Target, 6-carboxy-5,6,7,8-tetrahydropterin synthase from Pseudovibrio: MYSVEISNHIMIAHSLKGEVFGPASQLHGLTAHVHVAIYAEELDENGIVIDIGNALDVLAEILHPFNYKNLDDLPQFRGRNTTVDFLCSYIYQRVCDAAYLHKLGREPGELSKVRVSISENPNARASYEAPLTASEAHE

Starting design, a minibinder of 79 residues: PSPMLIEIEQLLQQLKDMVDNEADYSDFEDVADELLELLDIYVDDAESPEDEEERTQVSAETRVQIAKYAQELYNINNR

Co-folded model of the target and the binder:
Amino acid sequence: MYSVEISNHIMIAHSLKGEVFGPASQLHGLTAHVHVAIYAEELDENGIVIDIGNALDVLAEILHPFNYKNLDDLPQFRGRNTTVDFLCSYIYQRVCDAAYLHKLGREPGELSKVRVSISENPNARASYEAPLTASEAHE
Amino acid sequence: PSPMLIEIEQLLQQLKDMVDNEADYSDFEDVADELLELLDIYVDDAESPEDEEERTQVSAETRVQIAKYAQELYNINNR
């Protein structure tokens, strides 16, 4: 299947609950590099998966509320441990929401899958990958 | 019903009314974005695992309805 991958970054602060996180249990900042891959079985009439400009704009809109924020203060994450793993699934859902609001410039039924990856450094990243759907129940 | 659930149902009805009235798609988008944000807050405000499961189901069903209304209005505005 074909894919287009785009990326952006955010600067956030958060604290992670649990002994396993050691020093990360204290409030700290990081730069998160976010990658979103969008998949289709077939190219469209222009020979593309989606318009890269639309995809970059959608990702920027999704990330804007988090940038330069303490995630511990955000109501949409209240009661959540904001690991990069969890953030991958959250951003995945926001990309699906955008697709079903026709923000990607292609019919959502023509797109097959989304993969979101986040890294704090080049040596490791977390990801979430699932079929493109309107519902959170697809985890 | 909780105050947030009442607000969710009111916004969803507003989206339906916009489709019925053939509203401008950008106005629909603004209300849909507000509702989607409220769904996230609603699920995260759950006080127990059982409450969270019920709220997650409400969120999923509401997203399906948003997608349905979005497609209907998009077709109207682009045809």
């Amino acid at each position: 299947m074909y894919s287009v991958e785009i990326s952006n970054h955010i600067m956030i602060a958060h604290s992670l609950k649990g002994e396993v996180f050691g020093p990360a249990s204290q409030l700290h900042g990081l730069t998160a590099h976010v990658h979103v891959a969008i998949y289709a079985e077939e190219l469209d009439e222009n020979g593309i998966v989606i318009d890269i400009g639309n995809a970059l704009d959608v990702l920027a809109e999704i990330l804007h509320p988090f940038n330069y924020k303490n995630l511990d203060d955000l109501p949409q994450f209240r009661g959540r441990n904001t690991t990069v793993d969890f953030l991958c699934s959250y951003i995945y859902q926001r990309v699906c929401d955008a697709a079903y609001l026709h923000k990607l410039g292609r019919e959502p039924g023509e797109l097959s899958k989304v993969r979101v990856s986040i890294s704090e450094n080049p040596n490791a990243r977390a990801s979430y990958e699932a079929p493109l759907t309107a519902s959170e129940a697809h985890e | 019903p909780s105050p947030m659930l009442i607000e969710i149902e009111q916004l969803l009805q507003q989206l339906k009314d916009m489709v019925d009235n053939e509203a401008d798609y950008s106005d629909f988008e603004d209300v849909a974005d507000e509702l989607l944000e409220l769904l996230d807050i609603y699920v995260d405000d759950a006080e127990s695992p059982e409450d969270e499961e019920e709220r997650t189901q409400v969120s999923a069903e509401t997203r399906v309805q948003i997608a349905k209304y979005a497609q209907e209005l998009y077709n109207i505005n682009n045809r």

The site combined a helical stretch of the target, Y90 to L101, with neighbouring loops. Binder helix 2 ran from target L101 and K103, past D97 and R94, to the loop spanning P75 to R80. Binder helix 3 met target R80, Q93, D97, Y100, H102 and E107.

All structures and outcomes were computed, not measured, and each verdict on binding came from a predicted score for the interface. Every variant was built on and compared with the reference, the best design so far, initially the starting design.

## Variant 1: R63→Q

R63→Q ranked far lower than the reference. On binder helix 3, R63 had rested against target Q93 and formed a salt bridge with D97, despite the nearby positive charge of R94. The glutamine variant could not be placed reliably, perhaps because a shorter, neutral side chain could not replace that bridge.

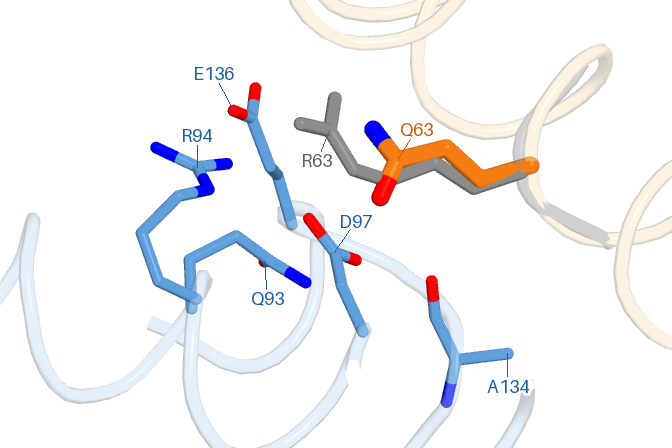
R63→Q overlaid on the reference pose, with the old side chain gray, the new one orange, and target residues including Q93, R94 and D97 blue. Each close-up shows one of several predicted models, with close polar atoms joined by dashes; some don't hold up in repeat predictions, and the text doesn't count them.

## Variant 2: R63→W

R63→W was a much poorer predicted binder, and its docking was uncertain. Tryptophan offered ample surface but no positive charge for target D97, suggesting that bulk alone could not stand in for arginine.

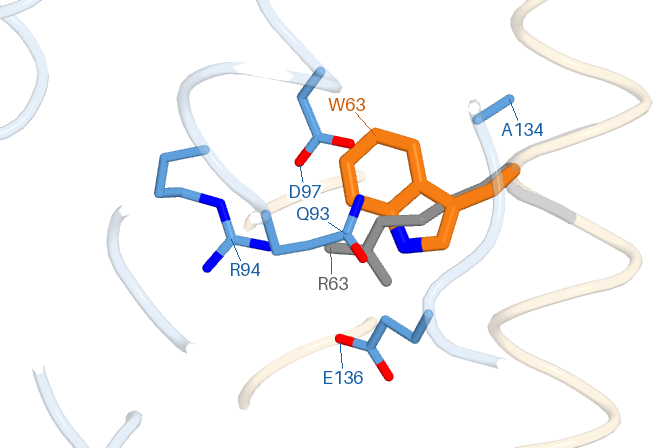
R63→W overlaid on the reference pose, near target Q93, R94 and D97.

## Variant 3: R63→D

By the score, R63→D was far inferior. No dependable pose emerged. An acid might have suited target R94, but would also have faced the like charge of D97, whose pairing with arginine probably mattered more.

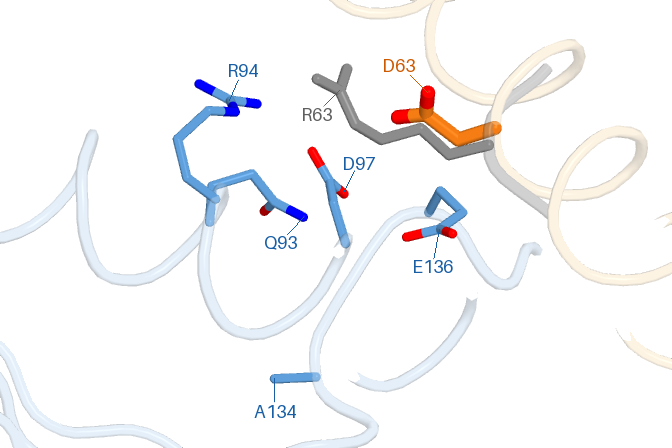
R63→D with target Q93, R94 and D97.

## Variant 4: A67→G

A67→G was expected to reduce affinity. The alanine, on binder helix 3, had sat against target Y100, which glycine only grazed. Losing the methyl group probably cost nonpolar packing, and glycine's flexibility may also have weakened the helix.

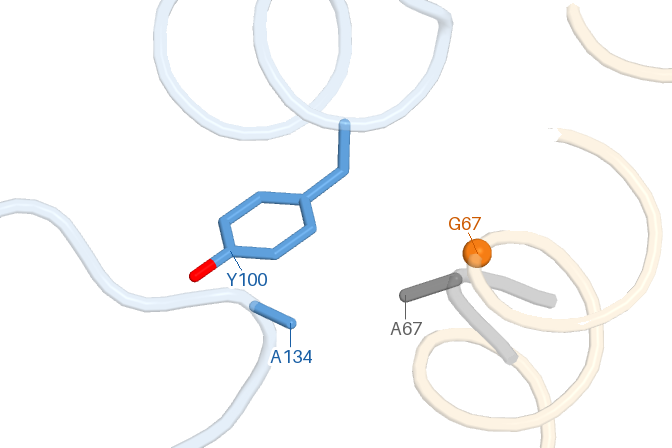
A67→G beside target Y100 and A134.

## Variant 5: Y74→L

Y74→L ranked about level with the reference and was not kept. The tyrosine on binder helix 3 had leaned on target H102, whereas leucine, in a shifted pose, just brushed target K69. Binder E29 and D33 lost their contacts with target K103, and binder A32 left target L101. These losses did not explain the unchanged rank.

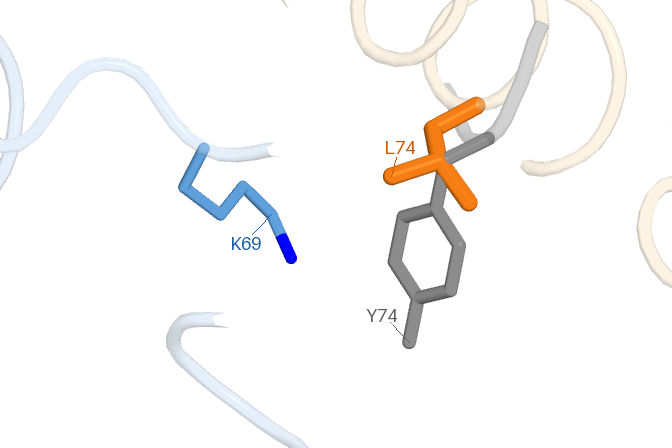
Y74→L near target K69, with the old binder overlaid on the new pose.

## Variant 6: A32→L

With A32→L, the design was far less likely to bind, by the model. The small alanine on binder helix 2 had fitted against target L101, and the leucine variant had no convincing pose. Although both residues were nonpolar, there was probably too little room for the larger one.

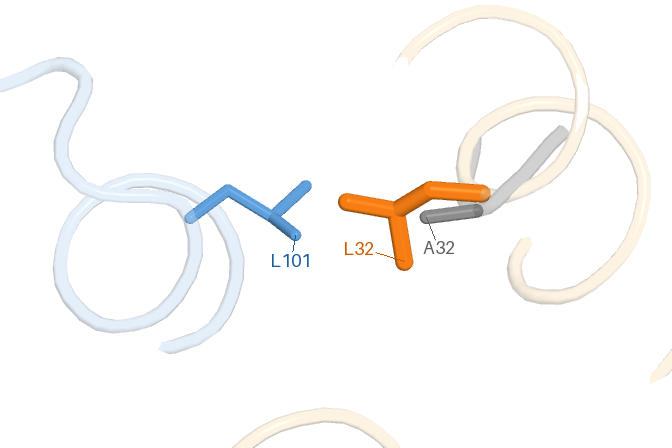
A32→L overlaid on the reference pose, beside target L101.

## Variant 7: E29→D

E29→D left predicted affinity essentially unchanged, so E29 stayed. On binder helix 2, glutamate had lain against target K103, and aspartate formed a salt bridge with the same lysine. Either acid appeared to suit this positively charged neighbour.

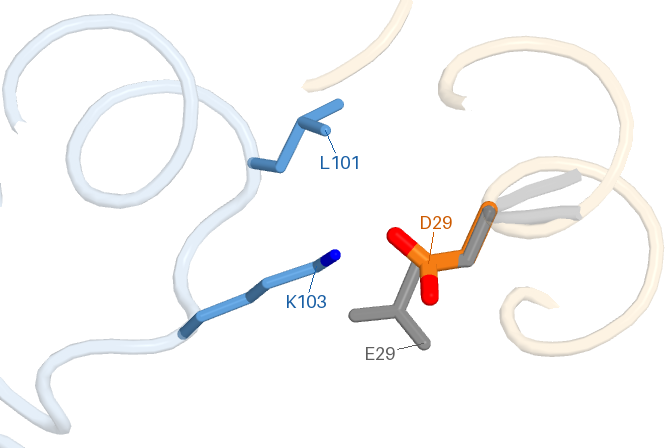
E29→D with target L101 and K103.

## Variant 8: R63→Y

R63→Y ranked far below the reference. Like the other replacements here, tyrosine gave no trustworthy pose. Amide, acid and aromatic side chains had all fared alike, pointing to what each removed: a long, positive side chain able to reach target D97.

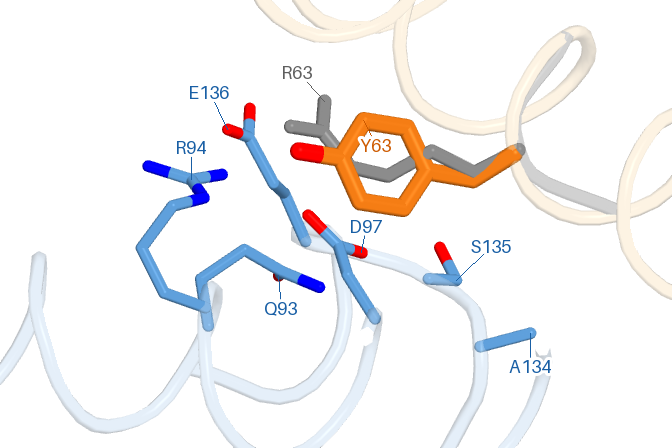
R63→Y overlaid on the reference pose, near target Q93, R94 and D97.

## Variant 9: L36→I

L36→I was expected to reduce affinity sharply. Leucine, on binder helix 2, had packed against target D97, but the model could not settle on a placement for the variant. The two residues are isomers, so shape was the likely cause: isoleucine branches closer to the backbone, changing how it fits on a helix.

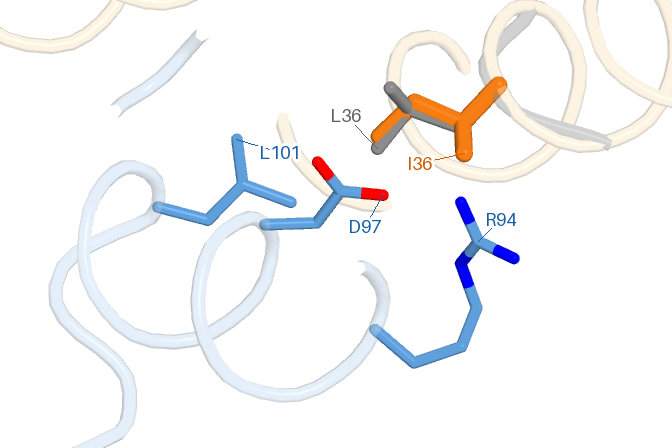
L36→I overlaid on the reference pose, with target R94, D97 and L101.

## Variant 10: Y25→I

Y25→I made a poorer predicted binder. The tyrosine on binder helix 2 had hydrogen-bonded to the backbone of target L101, while isoleucine, shorter and without a hydroxyl, made no lasting contact. Binder A70 gained packing against L101, apparently too little to compensate.

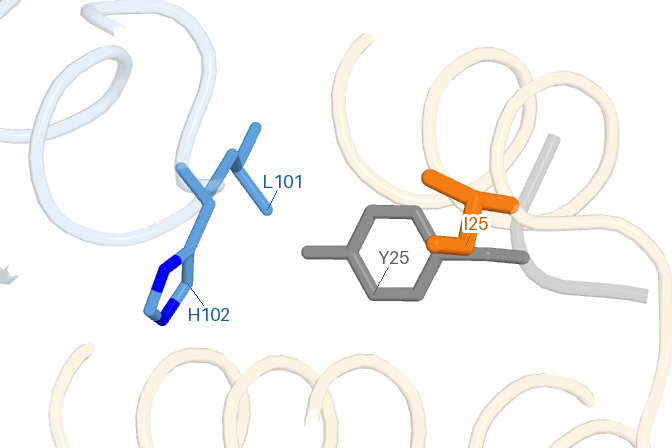
Y25→I near target L101 and H102.

## Variant 11: E37→D

E37→D ranked far higher and became the reference, so subsequent variants carried D37. Glutamate at this position on binder helix 2 had made no consistent target contact, but aspartate formed a salt bridge with target R94. Since the charge was unchanged, the shorter side chain probably held its carboxylate in a more useful place.

Other contacts adjusted and may have contributed. Binder R63 now packed against target D97, while binder D44 gained a hydrogen bond to the backbone of target G79 and lost its packing against R80.

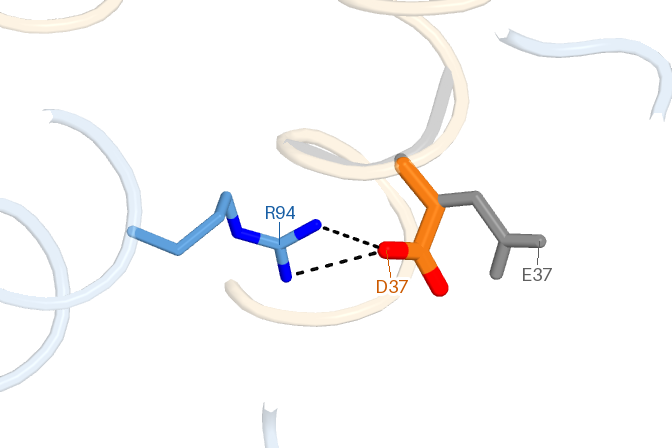
E37→D beside target R94.

## Variant 12: Y25→T

Against the new reference, Y25→T was far inferior by the score. Threonine did not engage the target, and its hydroxyl was presumably too near the helix to reach the backbone of target L101 as tyrosine's had. The salt bridge from binder E29 to target K103, present in this reference, also disappeared, as did the hydrogen bond from binder D44 to target G79.

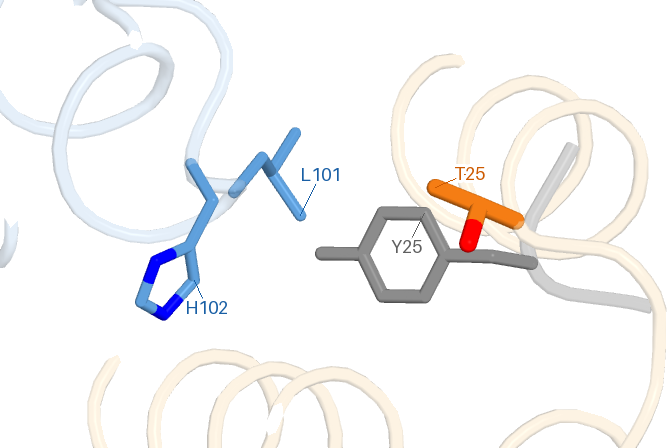
Y25→T near target L101 and H102.

## Variant 13: L36→M

The model made L36→M much less likely to bind. Methionine kept leucine's contact with target D97 and also reached L101. Two helical turns away, however, binder D44 lost its packing against target F77 and its hydrogen bonds to the backbone of R78 and G79. As with isoleucine, a different shape at position 36 may have disturbed the seating of the helix.

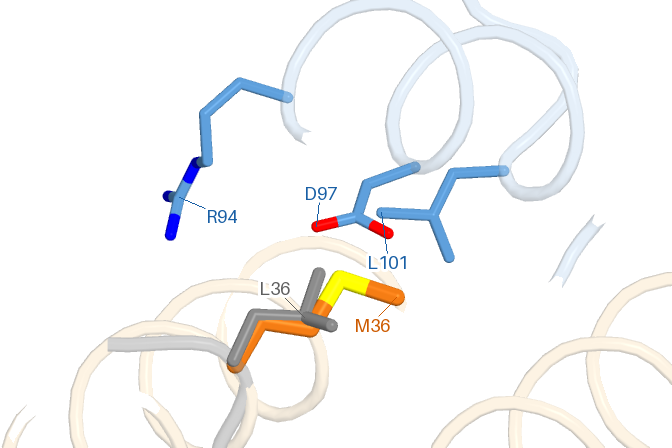
L36→M with target R94, D97 and L101.

## Variant 14: A67→L

A67→L was a far poorer predicted binder. Alanine had nestled against target Y100, and with leucine no reliable complex was found. Together with the glycine result, this suggested a space that fitted a methyl group and little more.

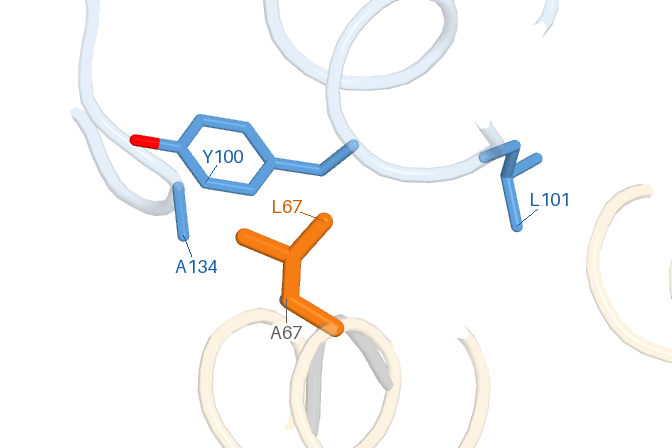
A67→L overlaid on the reference pose, near target Y100, L101 and A134.

## Variant 15: Y25→W

Y25→W was comparable to the reference by the score and was not carried forward. Tryptophan exchanged the hydrogen bond to the backbone of target L101 for packing against L101 and H102. A large aromatic ring seemed able to span a gap that isoleucine and threonine could not.

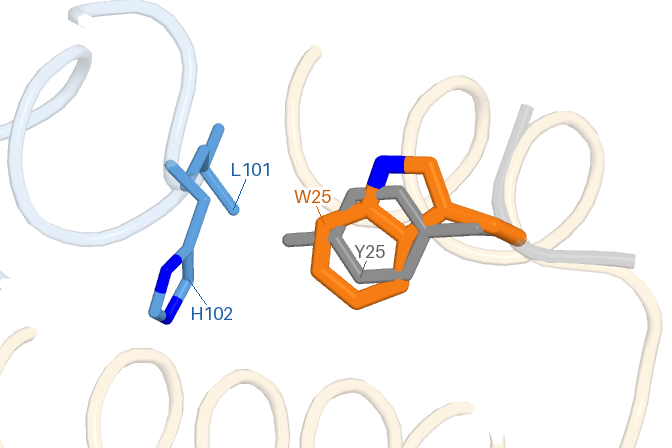
Y25→W beside target L101 and H102.

## Variant 16: E29→Y

E29→Y ranked lower. Tyrosine lay against target L101 and K103 and hydrogen-bonded to the L101 backbone, but gave up glutamate's salt bridge with K103. Given that aspartate had been tolerated, negative charge appeared more valuable here than the added contacts.

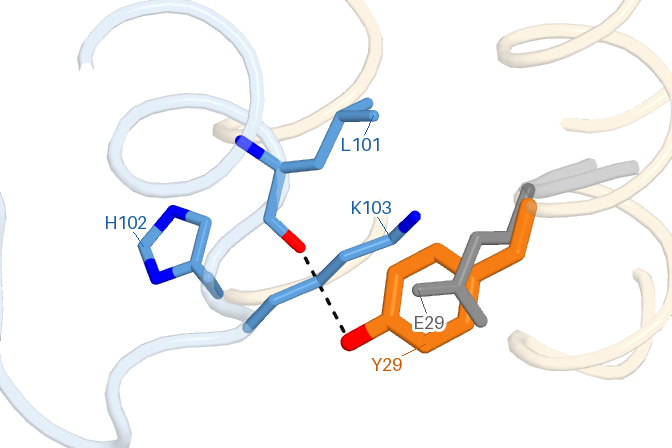
E29→Y with target L101, H102 and K103.

## Variant 17: D44→A

D44→A was expected to enhance affinity, and the mutation was kept. On binder helix 2, aspartate had touched target Q76, F77 and R78 and hydrogen-bonded to the backbone of R78 and G79. Alanine retained only the Q76 contact, so contacts alone did not explain the gain. Possibly it stabilised the helix or avoided the cost of partly burying a charge.

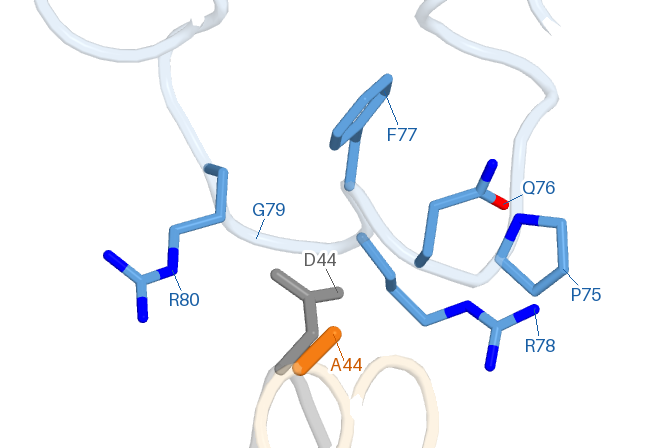
D44→A beside target residues P75 to R80.

The best design overall carried E37→D/D44→A and ranked far higher than the start, with a confidently predicted interface.

Final sequence: PSPMLIEIEQLLQQLKDMVDNEADYSDFEDVADELLDLLDIYVADAESPEDEEERTQVSAETRVQIAKYAQELYNINNR

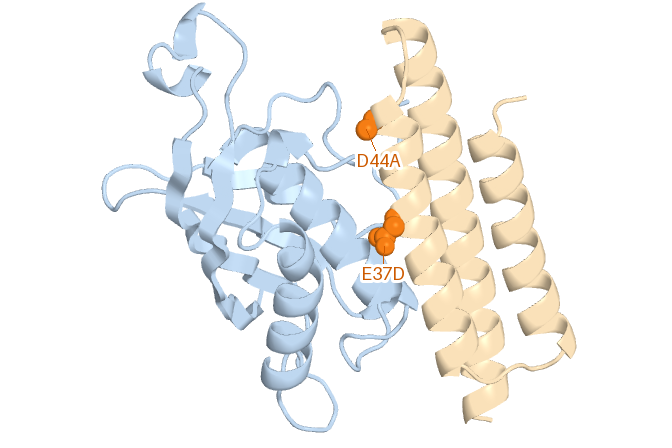
The final complex, with the target pale blue, the binder pale orange, and the side chains of E37→D/D44→A as orange spheres.

## What the predictions favored

The predictions favored an acidic binder face matched to the target's basic residues. Binder D37 and D40 paired with target R94, D33 with K103, D45 with R78, and E52 with R80. Position 37 did much better with aspartate than glutamate, whereas either acid served at 29. Target D97 called for the opposite charge, supplied by binder R63.

Shape appeared to matter as well. The preferred binder residues were leucine at 36, alanine at 32 and 67 against target L101 and Y100, a large aromatic at 25, and alanine over aspartate at 44. Binder D33, D40, I41, D45, E52, A70 and Q71 made contacts but were never varied, so their importance remained untested.

The changes to avoid, by the model, were replacing R63, putting leucine at 32 or 67 or glycine at 67, exchanging L36 even for isoleucine or methionine, shortening Y25, and trading the acid at 29 for tyrosine.